The surface this binder covered was mostly helical, with exposed tryptophans, tyrosines and phenylalanines set among small alanines and charged side chains. It belongs to an ANR family transcriptional regulator from Enterobacterales.

The target sequence: MSQGMSVKRNVRNIRYYYVAEAAAIAESFGEYERAGKLWLKASRLSRRQINAEWSEHRSQFCHSVLRNGWS

The starting design, a 92-residue minibinder: LEALKELLSKVPGNEELLSKVEKAEELEENAEDDDDLDAVTRQAIKTEEAATKLLASIDDPELARKIRRFFSSFFFFIFMFVRRRRRRRRSQ

Predicted complex (target, then binder):
Amino acid sequence: MSQGMSVKRNVRNIRYYYVAEAAAIAESFGEYERAGKLWLKASRLSRRQINAEWSEHRSQFCHSVLRNGWS
Amino acid sequence: LEALKELLSKVPGNEELLSKVEKAEELEENAEDDDDLDAVTRQAIKTEEAATKLLASIDDPELARKIRRFFSSFFFFIFMFVRRRRRRRRSQ
Repeated sequence: MSQGMSVKRNVRNIRYYYVAEAAAIAESFGEYERAGKLWLKASRLSRRQINAEWSEHRSQFCHSVLRNGWS
Repeated sequence: LEALKELLSKVPGNEELLSKVEKAEELEENAEDDDDLDAVTRQAIKTEEAATKLLASIDDPELARKIRRFFSSFFFFIFMFVRRRRRRRRSQ
């Protein structure tokens, strides 16, 4: 029972970093549409405002690359 | 950083962006605790905003792609650096 509260917080943090790492990898391969979507998902999973802000800005950058043809 | 300076040498407004990149690298070098890592991340966000603005002003598509490639690598490194430092603390 006490174990469950600590595990739930760690699971959300793990989910955030799992999705964010997948987003970063997709971005590094030039898959900007997929990376942008993954960064938005990461933003929704984040518990800390700084992580949400980072993820939102990464998504915005990915969409700018697509919109402006910088790929 | 020297490669970026060369790429930006003829782009108006490059000094502000270069200053932000240099500050991010300094914060990264000196980072010790979680507050320092947050400061690195906040500086990287400011740098991204400046980079996106500057890239939008560039008419040369090959130059824009080269500058974008630098920043994609830069942001990837910062994310992984911050991630590794926080993960190391938690495993203790």

The binder's third helix lay along the target's I50, W54, H57 and F61, while its fourth reached from target Y17 and E21 across to W70. Edited positions always belong to the binder, and the residues they touch belong to the target. Every structure and binding outcome here was computed, and none was measured.

The first variant, E48Q/L55M, changed the third helix. E48 had hydrogen-bonded to the target's H57 and leaned on F61, and L55 had rested against F61 and W70. With both edits adopted, the binder was predicted to hold the target more tightly. Q48 hydrogen-bonded to R58 and the backbone of H57, M55 kept the W70 contact, and the binder's E49 gained a hydrogen bond to H57. The richer polar network may have helped, though neither edit was tested alone. This became the current lead.

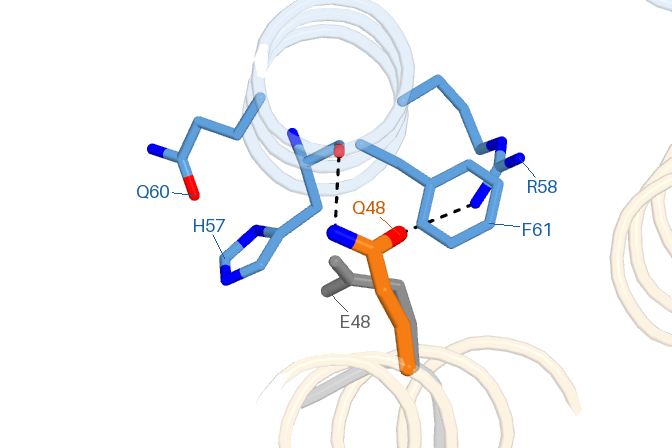
E48Q near target H57, R58, Q60 and F61, with the old side chain gray, the new one orange and the target's residues blue. The close-ups each come from a single predicted structure, whose polar contacts are dashed; the discussion ignores those that don't recur across predictions.

In D38V/M55K, the edits replaced an aspartate that formed a salt bridge with the target's R48 and a methionine lying against W70. The computed outcome was strongly negative for binding, and no reliable pose emerged. Losing a charge pair and putting a charge into a greasy contact were both plausible causes.

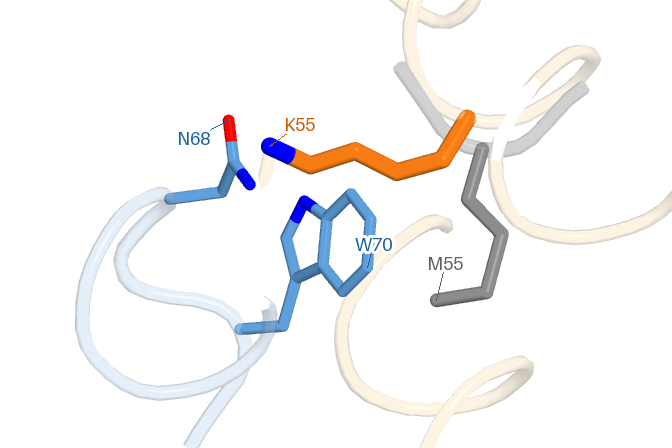
M55K, laid onto the earlier design's pose, beside target N68 and W70.

S72Y/F75K moved to the fourth helix, where S72 hydrogen-bonded to the target's Y32 and F75 lay against W54 and R58. If these edits were made, the prediction went, binding would be far worse. The binder could not be placed with confidence. Lysine would have traded an aromatic contact for a positive charge near R58, and tyrosine may have crowded the serine's space.

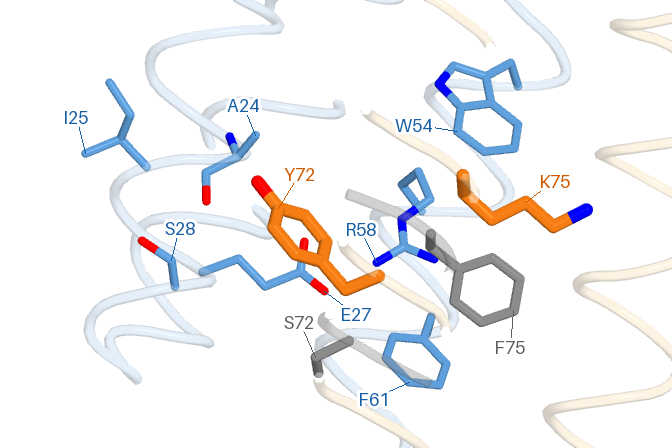
S72Y/F75K among target residues including E27, S28, W54, R58 and F61.

R42T/Q48F altered an arginine resting on the target's I50 and the glutamine bonded to H57 and R58. Against the current lead, it likely lost by a wide margin on predicted binding. T42 only grazed I50, and F48 sat against H57 and F61 without the hydrogen bonds. A bulky ring may have suited this partly polar spot poorly, though the shorter residue at 42 could have contributed.

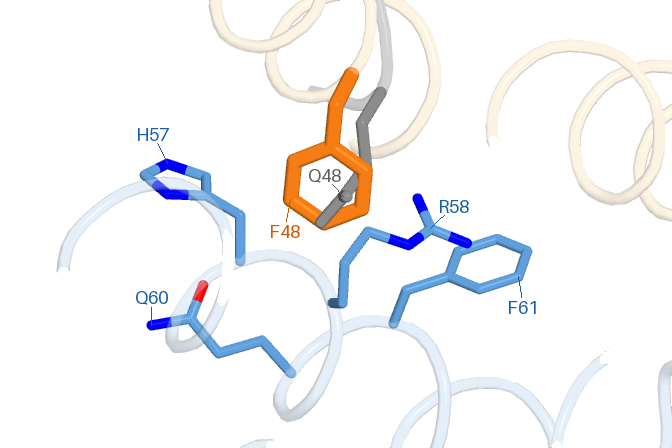
Q48F beside target H57, R58, Q60 and F61.

M55V/F75Y revisited the methionine on the target's W70 and the phenylalanine on W54 and R58. Once these edits were in, modelled binding was much weaker, with no dependable pose. Valine is short and a poor helix former, while tyrosine adds a hydroxyl that needs room and a partner. Either could have spoiled the fit.

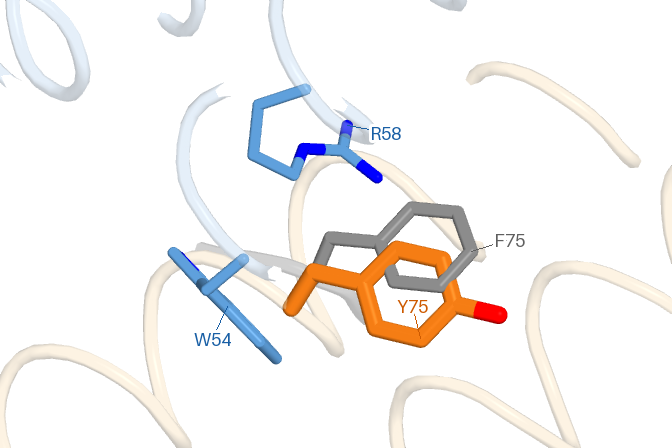
F75Y next to target W54 and R58.

Q48G/R68G removed two well-connected side chains. Q48 engaged the target's H57, R58 and F61, and the binder's R68 touched Y32, F61, V65 and W70, hydrogen-bonding to Y32 and the W70 backbone. The computed result was positive for binding.

The glycines made little contact, but elsewhere on the binder M55 reached F61, A56 met W70, and R69 hydrogen-bonded to the backbone of S28. Clearing out long side chains may have let the helices settle differently against the target. This became the current lead, with M55 retained.

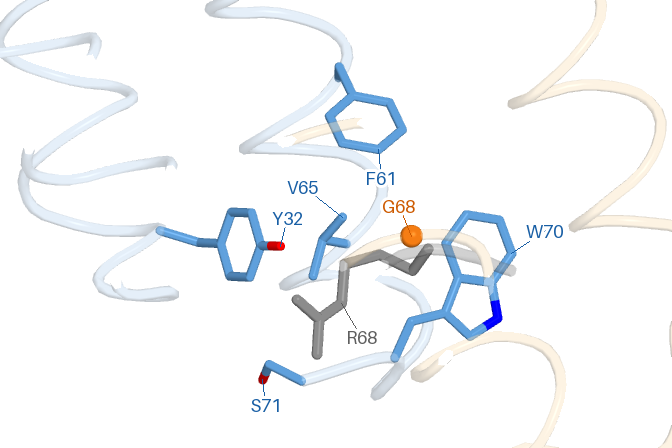
R68G with target Y32, F61, V65, W70 and S71.

E49D/S72R changed two hydrogen-bonding residues: E49 partnered the target's H57, and S72 now partnered E27 and Y32. With these edits, the binder was expected to bind about equally well. D49 kept its bond, while R72 merely brushed E27 through G30 and Y32. The binder's T52 picked up W70, perhaps offsetting the loss of the contacts just gained by M55, A56 and R69.

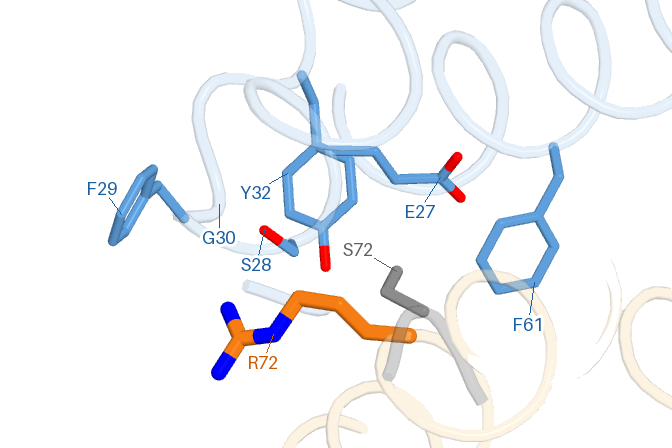
S72R near target E27, S28, F29, G30, Y32 and F61.

S72A/Q92M took the hydroxyl from that same serine and changed the final residue, which had no lasting target contact. Set against the current lead, it likely tied on predicted binding. A72 still touched the target's E27, M92 stayed free, and the binder's M55 slipped off F61. The serine's hydrogen bonds were apparently dispensable.

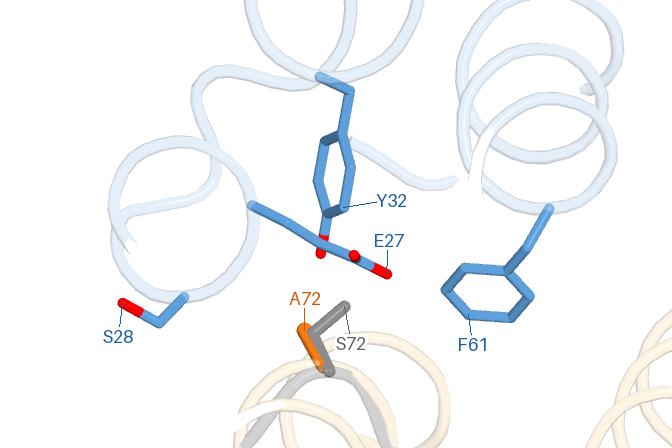
S72A with target E27, S28, Y32 and F61.

R65K/R83T replaced two arginines: R65 lay on the target's W70 and S71, and R83 touched Y17 and formed a salt bridge with E21. After the swap, modelled binding was much as before. K65 kept both contacts, and T83 kept Y17 but gave up the bridge. Exposed charge pairs compete with water, which may explain why this one was hardly missed.

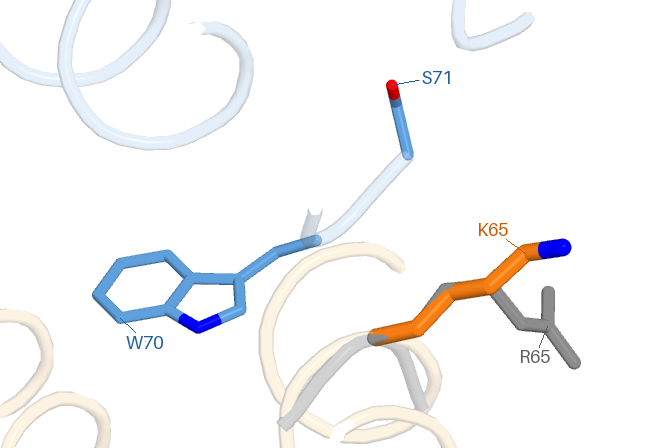
R65K against target W70 and S71.

A64E/R90N changed an alanine tucked against the target's W70 and a tail arginine that skimmed N10. The computed effect on binding was sharply negative. E64 hydrogen-bonded to the target's N68 instead, and N90 made no stable contact. The binder's M55 and A56 both lost W70, and R65 lost S71. The larger, charged glutamate probably disrupted the packing around the tryptophan, at a cost that one new hydrogen bond could not repay.

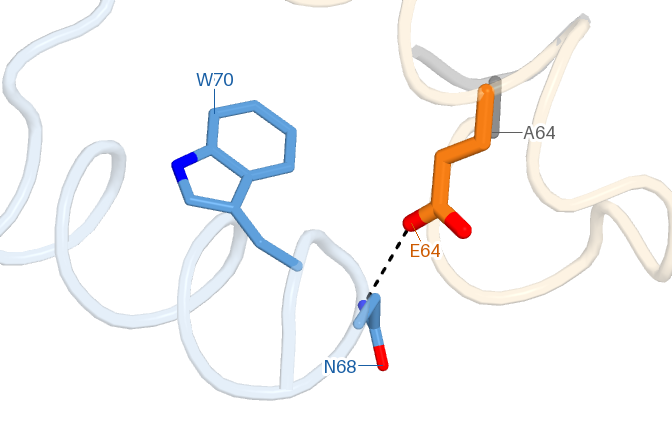
A64E beside target N68 and W70.

A44G/R65K trimmed the alanine on the target's W54 and repeated the lysine swap at the W70 and S71 contact. If both were made, predicted binding would stay about level. G44 hardly reached W54 and K65 kept its partners, while the binder's R69 lost G30 and S72 lost its bond to E27. The alanine's methyl group seemed to add little.

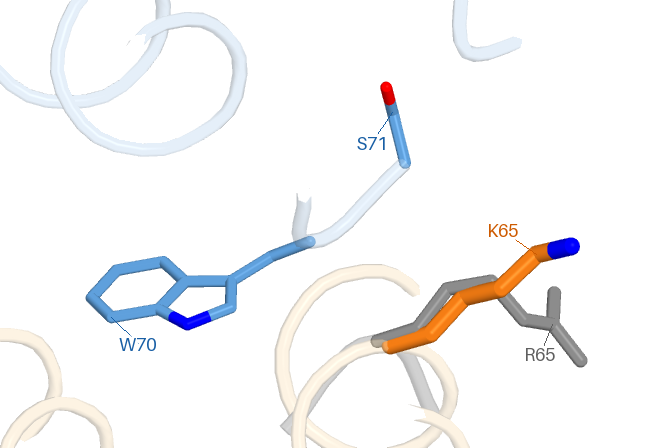
R65K alongside target W70 and S71.

T41V/R90L put hydrophobic residues in place of T41, which sat on the target's I50 and W54, and R90, which skimmed N10. Against the current lead, the prediction was a likely draw. V41 held the same partners, and L90 touched N13. Valine has nearly the shape of threonine, so shape probably mattered more at 41 than the hydroxyl did.

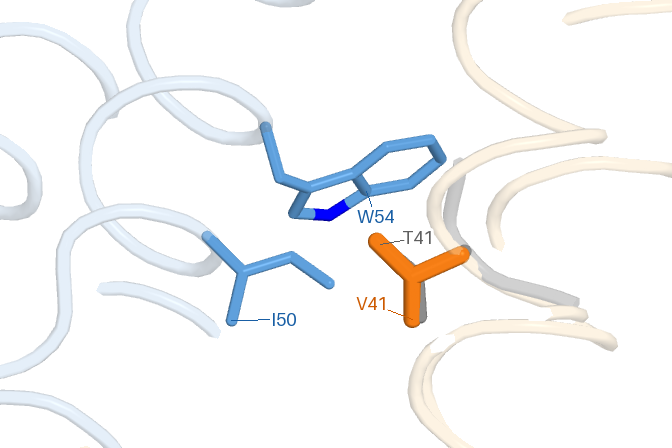
T41V against target I50 and W54.

A56E/Q92L changed another alanine touching the target's W70, along with the free final residue. Once they were adopted, computed binding was essentially unchanged. E56 still lay on W70, and L92 grazed R9. Position 56 seemed to accept glutamate more readily than 64, perhaps because the charge could point into solvent.

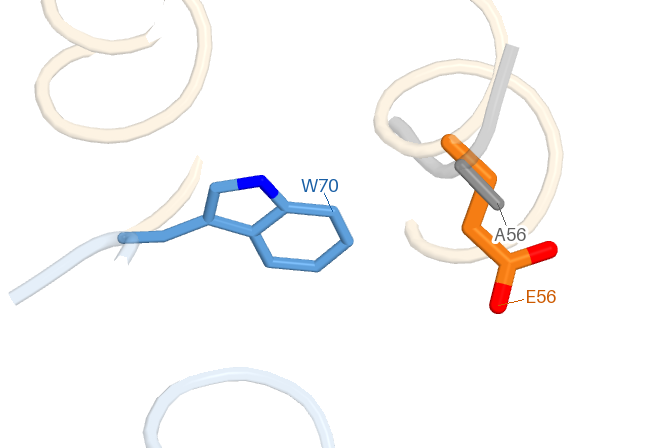
A56E next to target W70.

R42G/A44Q removed the side chain on the target's I50 and enlarged the one on W54. The modelled outcome was negative for binding. G42 scarcely met I50, and although Q44 touched W54, the binder's F79 lost both A24 and W54. Glutamine may have crowded the tryptophan, or glycine may have loosened the helix.

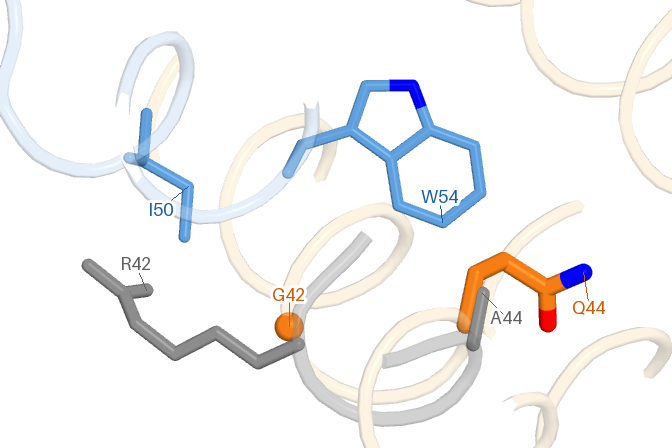
R42G/A44Q with target I50 and W54.

A44M/S72K lengthened both the alanine on the target's W54 and the serine bonded to E27 and Y32. With these edits made, the binder was expected to bind worse. M44 touched W54, K72 shifted to S28, and the binder's T52 met W70, but R69 lost S28, G30 and Y32. Since arginine had been tolerated at 72, suspicion fell more on extra bulk at 44, though the pairing left this unproven.

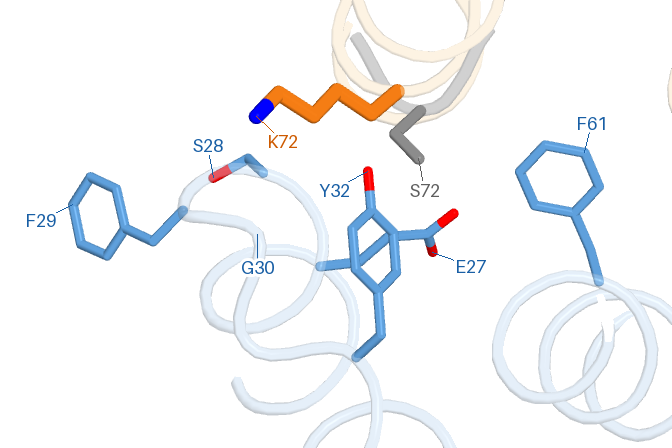
S72K near target E27, S28, F29, G30, Y32 and F61.

R42S/F79M shortened the arginine on the target's I50 and replaced a phenylalanine nestled among A20, E21, A24 and W54. On predicted binding, it likely tied with the current lead. S42 just brushed I50, M79 traded W54 for W39 while keeping the other partners, and the binder's F76 lost S28. Flexible, nonpolar methionine seemed able to stand in for the ring, and a long side chain at 42 looked optional.

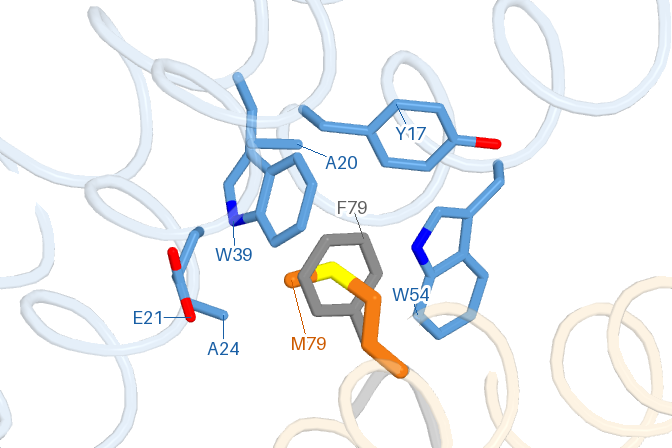
F79M among target Y17, A20, E21, A24, W39 and W54.

The best design overall was the Q48G/R68G variant, which differed from the start by E48G/L55M/R68G. It had a confidently modelled interface and was predicted to bind far better than the starting design.

Its sequence: LEALKELLSKVPGNEELLSKVEKAEELEENAEDDDDLDAVTRQAIKTGEAATKLMASIDDPELARKIGRFFSSFFFFIFMFVRRRRRRRRSQ

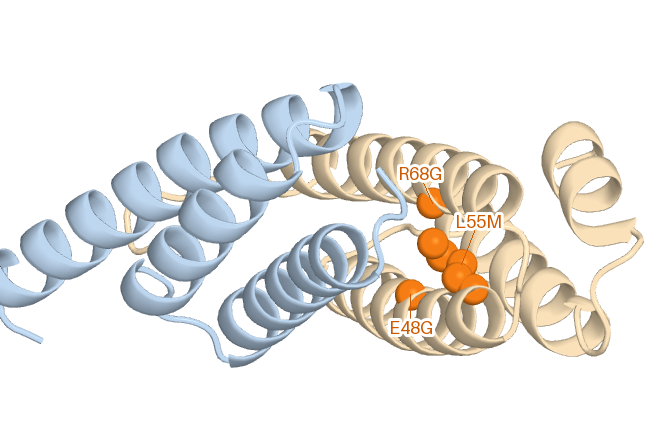
The whole final complex, with the target pale blue, the binder pale orange and side chains that differ from the start shown as orange spheres.

For this target, the predictions favored close, largely nonpolar packing around its two tryptophans, W54 and W70. Around W54, that meant threonine or valine at binder position 41, a small residue at 44, I45, F75, and phenylalanine or methionine at 79, with F76 covering the neighboring target helix. Around W70 it meant methionine at 55, alanine at 64, and arginine or lysine at 65. Glycines at 48 and 68 were favored as a pair, and the binder's D38 looked worth keeping opposite the target's R48.

The hydrogen bonds at binder position 72, the salt bridge at 83 and the identity of the last residue seemed to matter little. The predictions argued against bulk at 44 or 48, glutamate at 64, and lysine or even modest substitutes at 55 and 75, although each warning rested on edits made in pairs.